The target is a sensory transduction regulator from Alphaproteobacteria, possibly a single domain of it: MTTLSTGHSEIISQNPVDLAEELAGANDWAVERHGEDELTMFISGQYTDLQFRVFWREDFKTLQFACLFDLKVPEGRRADIYRVLGMINERMWIGHFEYWSEEDALLFRHASLVGDPLIGAIGEEHMVTMVETALGECERFYPVFQFVMWGGQSPEEAIESAMLECAGTA

The starting design is a helical minibinder of 81 residues: GLREELAEVEEQAEKLAERADKKLKQEVDDFDAEIKANPGDDADARIAAFNKKMIKKYGQYHLVYKAFKKKIAKLKEEIAQ

Folding the sequences together gives this model.
């Protein structure tokens, strides 16, 4: 388990991407920043490398997270991936997994509608919580995707194979 | 075809095993260093807890790897007829 922290960020920043960059620095994650509104963090996950992308839409006051797996879906397995996504997503409270067909990318995505940053709608705890949640869900469901893509399992079998770890309450 | 699919699953199985071995080694090395730096009277308890944690954590790799091996065996059988 990893505890995330921004440490010394100015919480009143109108651009929460600065908070994400400070969080990445506190965790020694490599980053790529594209202007003021986009950051990619490169995180070594348990099963695979992850690209965690943060997008800030100032005009909509929307903070978006996308966490991409370092893997490609075999062409013959796409239909079953779409099916298992539906089964996984019905079990999720926050965020969702999707397959982005144009980029051949499997990812977790979530967006937060935040208020004016000057009144504290986004702070260190919000950023840490969202990043930890996204990483946790990616680690929890990665085996399911692998069972379907390379393990020769149907979506039903893959969910069953992972049930004890994914159920949380069982 | 089947031979291409077999090669892909074999590659994925190898990547998974290699990553698991590397991650486990790193965690063991880090833990050994921590025990050496702070041995304390509870070292045996900390070692036992660490071992239990590693078995649980890396058992997940085993489940995925086992599924890959089963698929590989099936593909090899289909290629042979």
């Amino acid at each position: 388990m990893t505890t995330l922290s921004t440490g010394h960020s100015e919480i009143i920043s109108q651009n929460p991407v600065d908070l994400a960059e400070e969080l990445a620095g506190a965790n020694d994650w490599a980053v790529e920043r594209h202007g003021e509104d986009e950051l990619t963090m490169f995180i070594s996950g348990q099963y695979t490398d992850l690209q965690f992308r943060v997008f800030w839409r100032e005009d909509f006051k929307t903070l978006q997270f996308a966490c991409l797996f370092d893997l490609k879906v075999p062409e013959g397995r796409r239909a079953d991936i779409y099916r298992v996504l539906g089964m996984i997503n019905e079990r999720m409270w926050i965020g969702h997994f999707e397959y982005w067909s144009e980029e051949d990318a499997l990812l977790f995505r979530h967006a937060s509608l935040v208020g004016d940053p000057l009144i504290g709608a986004i702070g260190e705890e919000h950023m840490v919580t969202m990043v930890e949640t996204a990483l946790g869900e990616c680690e929890r469901f990665y085996p399911v995707f692998q069972f379907v893509m390379w393990g020769g399992q149907s979506p039903e079998e893959a969910i069953e194979s992972a049930m004890l770890e994914c159920a949380g309450t069982a | 075809g089947l031979r291409e699919e077999l090669a892909e699953v074999e590659e994925q199985a190898e990547k998974l095993a290699e990553r698991a071995d590397k991650k486990l080694k790193q965690e063991v090395d880090d833990f050994d260093a921590e025990i050496k730096a702070n041995p304390g009277d509870d070292a045996d308890a900390r070692i036992a807890a660490f071992n239990k944690k590693m078995i649980k954590k890396y058992g997940q790799y085993h489940l995925v790897y086992k599924a890959f091996k089963k698929k590989i065996a099936k593909l090899k059988e289909e290629i042979a007829q």

The site on the target has two parts. One is a mostly polar stretch from Ser44 to Asp49, where a loop offers backbone groups for hydrogen bonding. The other is a helical surface bearing Glu139, Pro143, Gln146, Phe147 and Trp150, followed by a loop at Gly151 and Gly152. The binder lays its first and second helices across both parts.

All structures and binding changes here come from a computational model of the interface, and none is measured. Each trial makes one mutation in the binder and is compared with the parent, the best design up to that point.

The first trial puts asparagine in place of Glu27, on the first helix. Predicted binding is improved, and the mutation is carried forward. The glutamate only grazes the target's Gln46, and the asparagine makes no steady contact with the target. Removing a negative charge may matter, but the contacts do not explain the gain.

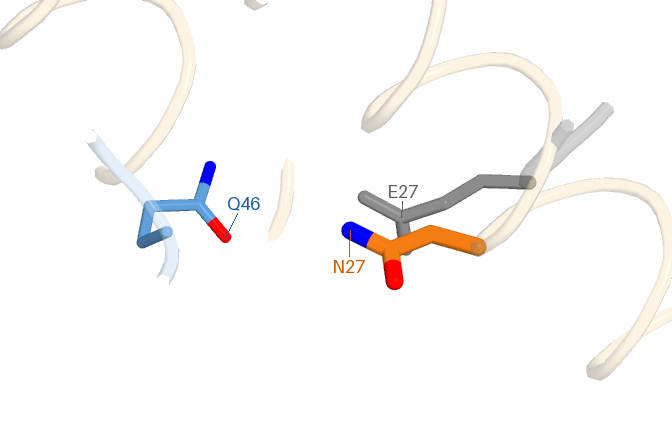
Asparagine in place of Glu27 near the target's Gln46, with the old side chain gray, the new one orange and the target's residues blue. These views use one predicted model apiece and draw its polar contacts as dashes; the text follows the consensus of the predictions, so the two can differ.

Alanine in place of Val64, on the second helix, ranks lower, so the parent stands. Valine nestles against the target's Pro143, Gln146 and Phe147, whereas alanine hardly reaches the last two and loses the proline. A lone methyl group probably leaves this largely nonpolar patch underfilled.

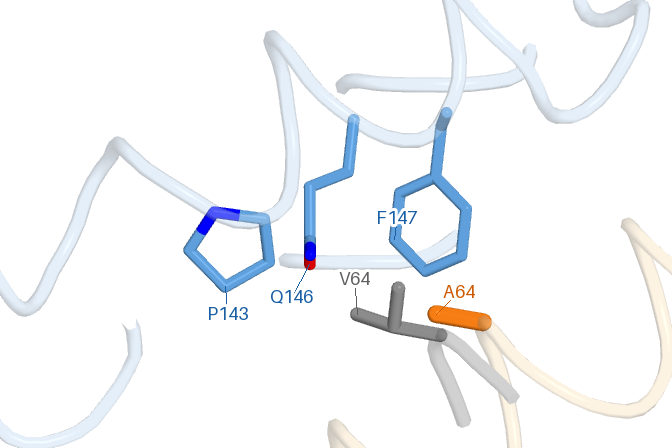
Alanine in place of Val64, with the target's Pro143, Gln146 and Phe147.

Next door, phenylalanine in place of Leu63 is expected to hurt. Both side chains lie against the target's Phe147 and Glu165, but the binder's Val64 loses touch with Gln146, and its Phe68 with Gly151. The larger ring may disturb how the second helix sits.

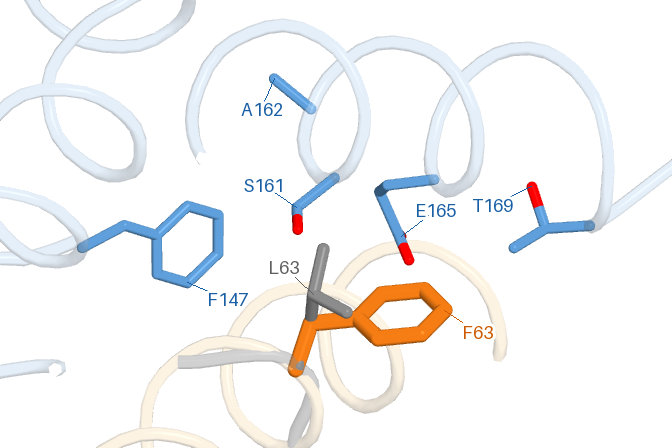
Phenylalanine in place of Leu63, with target residues including Phe147 and Glu165.

With arginine in place of Lys23, on the first helix, the predicted effect is negative. Lysine hydrogen-bonds to the side chain of the target's Ser44 and to the backbone of Ser44 and Gly45. Arginine keeps the Gly45 bond but lets go of the serine. The charge is the same, so the compact tip of lysine seems to be what suits this spot.

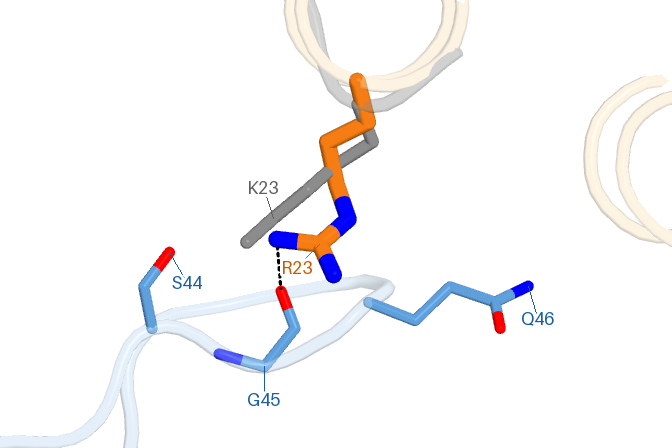
Arginine in place of Lys23, with the target's Ser44, Gly45 and Gln46.

Isoleucine in place of Leu63 is computed to be unfavorable. It meets the same target residues, Phe147 and Glu165, so the contacts offer no explanation. Branching next to the backbone generally suits a helix less well, which may contribute.

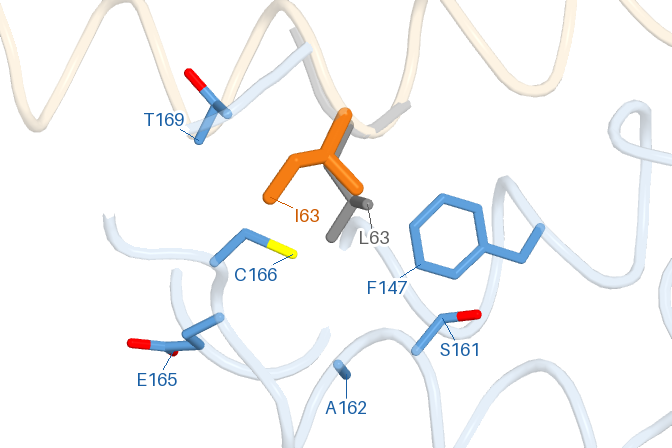
Isoleucine in place of Leu63, with target residues including Phe147 and Glu165.

Lysine in place of Arg19, on the first helix, ranks far lower. The arginine forms a salt bridge with the target's Asp49, hydrogen-bonds to Ser44 and to the backbone from Gly45 to Thr48, and rests against Tyr47 and Thr48. With lysine, the model cannot place the binder reliably. Arginine's flat guanidinium group donates hydrogen bonds across a broad edge, and positive charge alone appears to be no substitute.

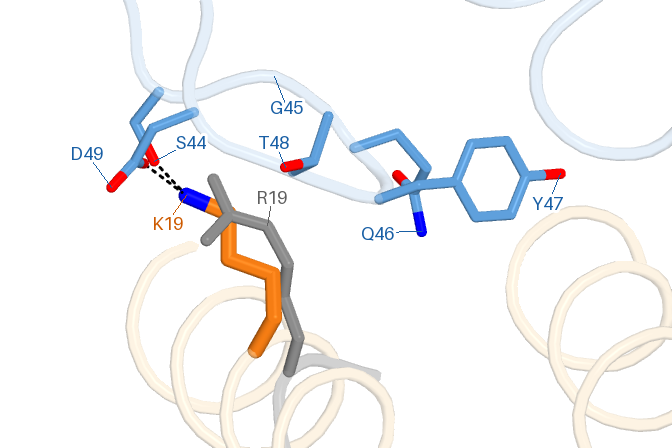
Lysine in place of Arg19, with the target's Ser44 through Asp49.

Early in the first helix, tyrosine in place of Glu8 has a strongly negative predicted effect. Either residue leans on the target's Trp150, while farther off the binder's Arg19 and Gln60 lose hydrogen bonds to Tyr47. The ring may nudge the binder out of position, though the local contacts do not account for so large a drop.

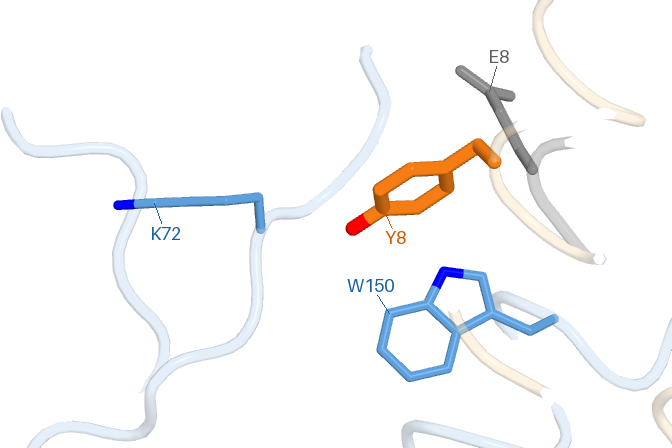
Tyrosine in place of Glu8, with the target's Lys72 and Trp150.

Arginine in place of Lys57, on the second helix, is expected to help greatly, and this design becomes the parent. Lysine only skims the target's Gln46 and Tyr47. Arginine lies along Gln46, hydrogen-bonds to it and forms a salt bridge with the target's Glu139. A backbone hydrogen bond links position 57 to Tyr47, and the binder's Asn27 now bonds to Gln46 too. Arginine's longer reach may contribute, although new contacts do not by themselves prove the cause of a gain.

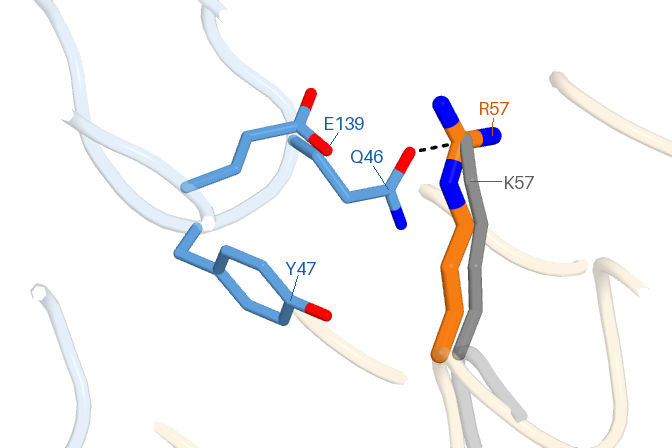
Arginine in place of Lys57, with the target's Gln46, Tyr47 and Glu139.

On this new parent, arginine in place of Lys23 is tried again, and predicted binding is sharply reduced. The hydrogen bonds to the target's Ser44 give way to glancing contact, and the binder's Asn27 and Arg57 both lose their bonds to Gln46. The bulkier group seems to unsettle its neighbors along the loop.

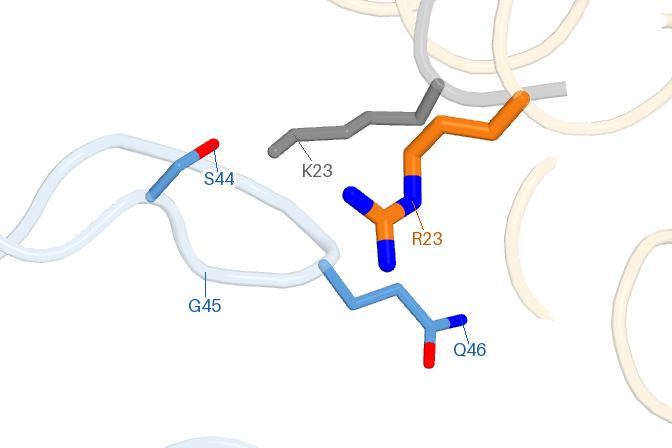
Arginine in place of Lys23, beside the target's Ser44, Gly45 and Gln46.

Asparagine in place of Lys71, late in the second helix, ranks higher and is kept. Lysine brushes past the target's Trp150, Gly151 and Gly152. Asparagine hydrogen-bonds to the Trp150 backbone and settles against both glycines, while the binder's Glu8 gains a hydrogen bond to Trp150. Some contacts with Tyr47 and Tyr142 on the target lapse. Glycines leave the backbone exposed, which plausibly suits a short amide.

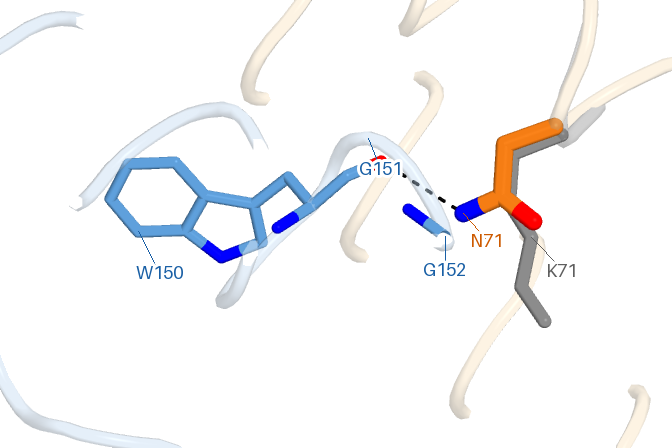
Asparagine in place of Lys71, with the target's Trp150, Gly151 and Gly152.

Tyrosine in place of Leu16, on the first helix, is computed to be unfavorable. It keeps leucine's contact with the target's Tyr47 and also reaches Tyr142. However, the binder's Glu8 loses its bond to Trp150, and its Phe68 leaves Gly151. Added bulk here may cost some fit at the far end of the site.

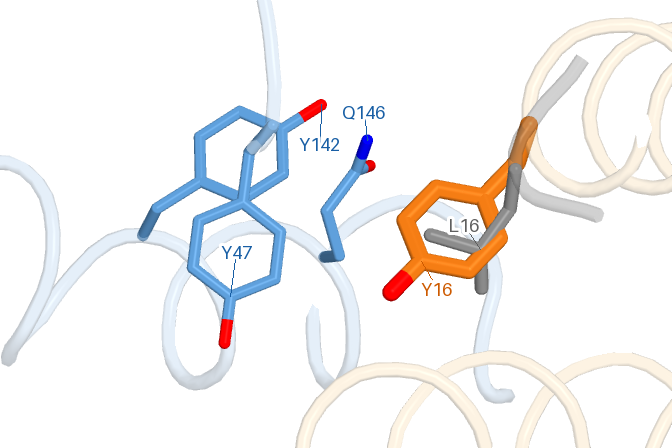
Tyrosine in place of Leu16, with the target's Tyr47, Tyr142 and Gln146.

With methionine in place of Phe68, on the second helix, predicted binding is essentially unchanged, and the parent is retained. Phenylalanine touches the target's Gln146, Trp150 and Gly151, and methionine only Trp150. This suggests that nonpolar contact with the tryptophan matters most and needs no aromatic ring.

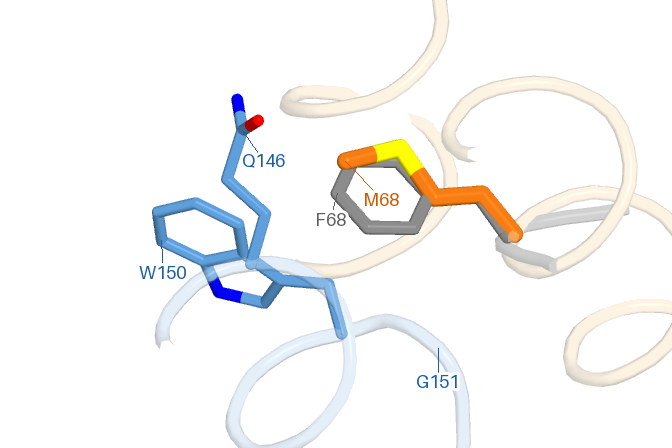
Methionine in place of Phe68, with the target's Gln146, Trp150 and Gly151.

Phenylalanine in place of Leu63, repeated on the current parent, ranks much lower. Leucine now scarcely meets the target, while the ring presses against its Phe147, Ser161 and Glu165. Yet the binder's Arg57 loses its salt bridge, and its Glu8 and Asn27 lose their hydrogen bonds. Again, the ring seems to be accommodated at the expense of other positions.

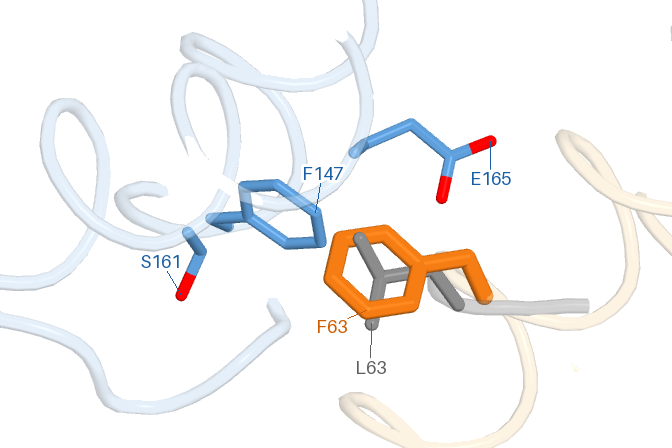
Phenylalanine in place of Leu63, with the target's Phe147, Ser161 and Glu165.

Lysine in place of Arg57 reverses an earlier mutation and ranks about level with the parent, so arginine stays. The salt bridge to the target's Glu139 disappears, as does the bond from the binder's Asn27 to Gln46. A new salt bridge between the binder's Glu5 and the target's Arg77 may compensate. The predicted value of Arg57 thus appears to depend on the rest of the design.

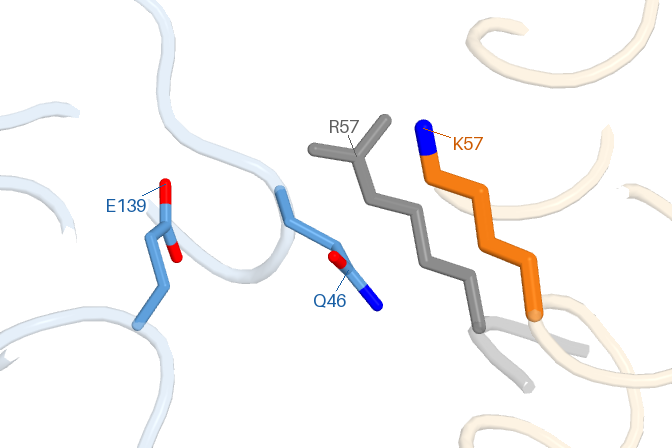
Lysine in place of Arg57, with the target's Gln46 and Glu139.

Isoleucine in place of Gln12, on the first helix, is expected to hurt. Both residues rest on the target's Trp150, but the binder's Glu8 loses its hydrogen bond there and its Phe68 parts from Gly151. A slim, flexible side chain may fit beside the tryptophan better than a branched one.

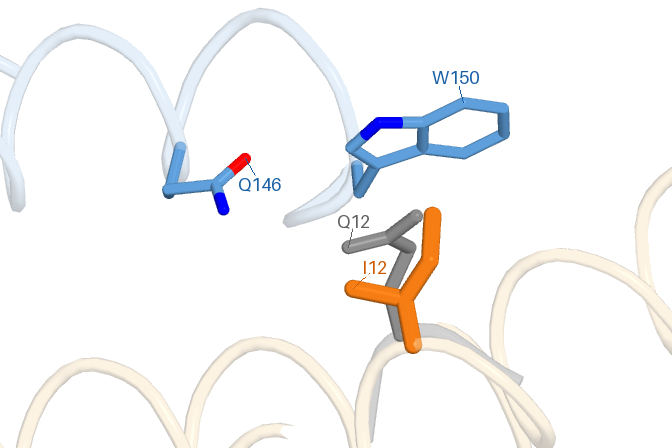
Isoleucine in place of Gln12, with the target's Gln146 and Trp150.

For phenylalanine in place of Val64, the predicted effect is negative. The ring keeps valine's partners and adds the target's Tyr47, but the binder's Glu8 loses its bond to Trp150 and its Val9 pulls away from that residue. Since alanine also ranks lower, this position appears to call for an intermediate size.

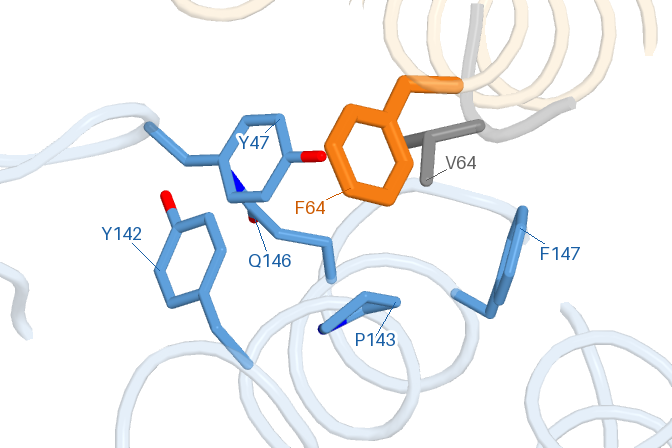
Phenylalanine in place of Val64, with target residues including Tyr47, Pro143 and Phe147.

Threonine in place of Arg19 reduces predicted binding. It makes only faint contact with the target's Tyr47, and arginine's hydrogen bonds to the loop and salt bridge to Asp49 are gone. Threonine is presumably too short to supply them. Why the drop is milder than with lysine, tested on an earlier parent, is unclear.

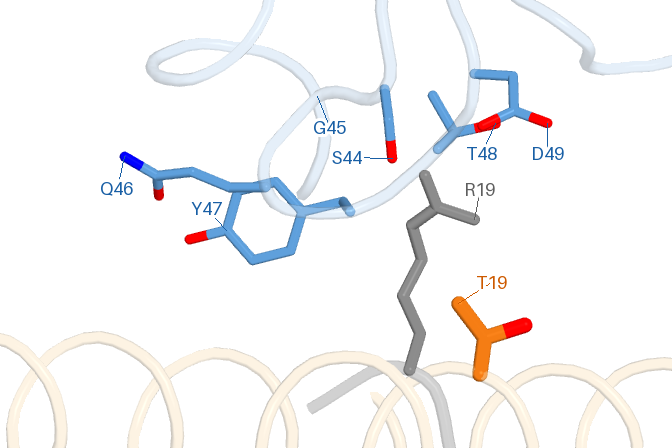
Threonine in place of Arg19, with the target's Ser44 through Asp49.

Aspartate in place of Phe68 is computed to be highly unfavorable. It finds no lasting partner on the target, the binder shifts position, and the binder's Glu8 also comes away from Trp150. Unlike methionine, a short, charged side chain probably cannot cover the tryptophan's nonpolar surface.

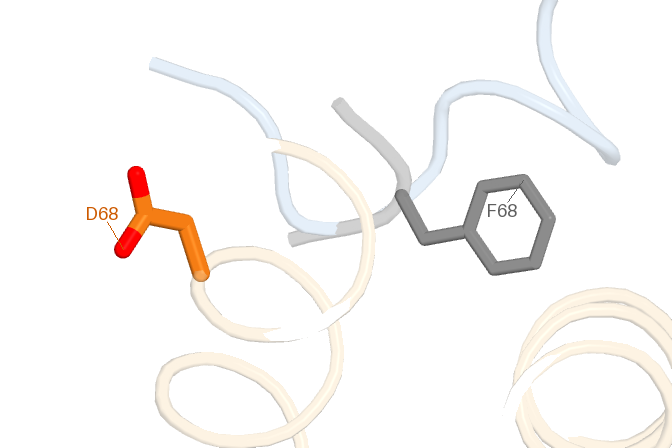
Aspartate in place of Phe68, with the old binder laid onto the new pose and no target residue close enough to be drawn.

The best design overall carries asparagine in place of Glu27, arginine in place of Lys57 and asparagine in place of Lys71. It ranks far higher than the starting design, and its interface is predicted with confidence: GLREELAEVEEQAEKLAERADKKLKQNVDDFDAEIKANPGDDADARIAAFNKKMIKRYGQYHLVYKAFKKNIAKLKEEIAQ

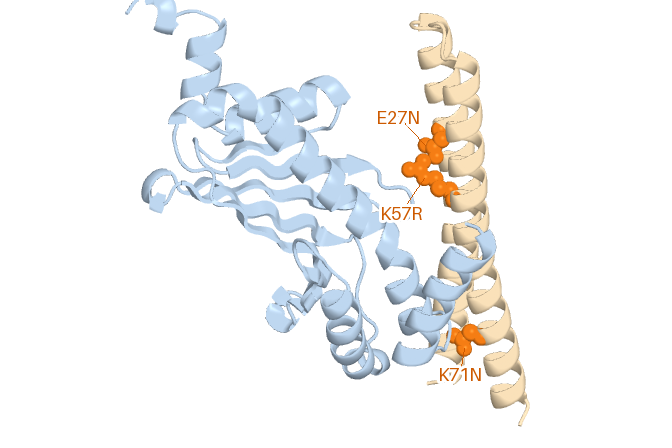
The final complex, with the target pale blue, the binder pale orange and the side chains that differ from the start as orange spheres.

Against the target's polar loop, the predictions favor specific hydrogen-bond donors: arginine at binder position 19, reaching the loop backbone and Asp49, and lysine at position 23, reaching Ser44. Near the target's Gln46 they favor asparagine over glutamate at position 27. Arginine at 57 can bridge to Glu139, although its advantage depends on context. The binder's Tyr61 also holds this loop but is untested.

On the target's helical surface, they favor nonpolar side chains of matched size: valine at binder position 64 against Pro143 and Phe147, and phenylalanine or methionine at 68 against Trp150. Glu8 and Gln12 are preferred to the replacements tried beside that tryptophan, leucine is preferred at 16 and 63, and asparagine at 71 suits the exposed backbone by the glycines.

The predictions argue against exchanging lysine and arginine at 19 or 23, shortening 19 or 64, putting a negative charge at 68, using isoleucine at 12 or 63, and adding aromatic rings at 8, 16, 63 or 64. On this target, a larger side chain that touches more often costs contacts elsewhere.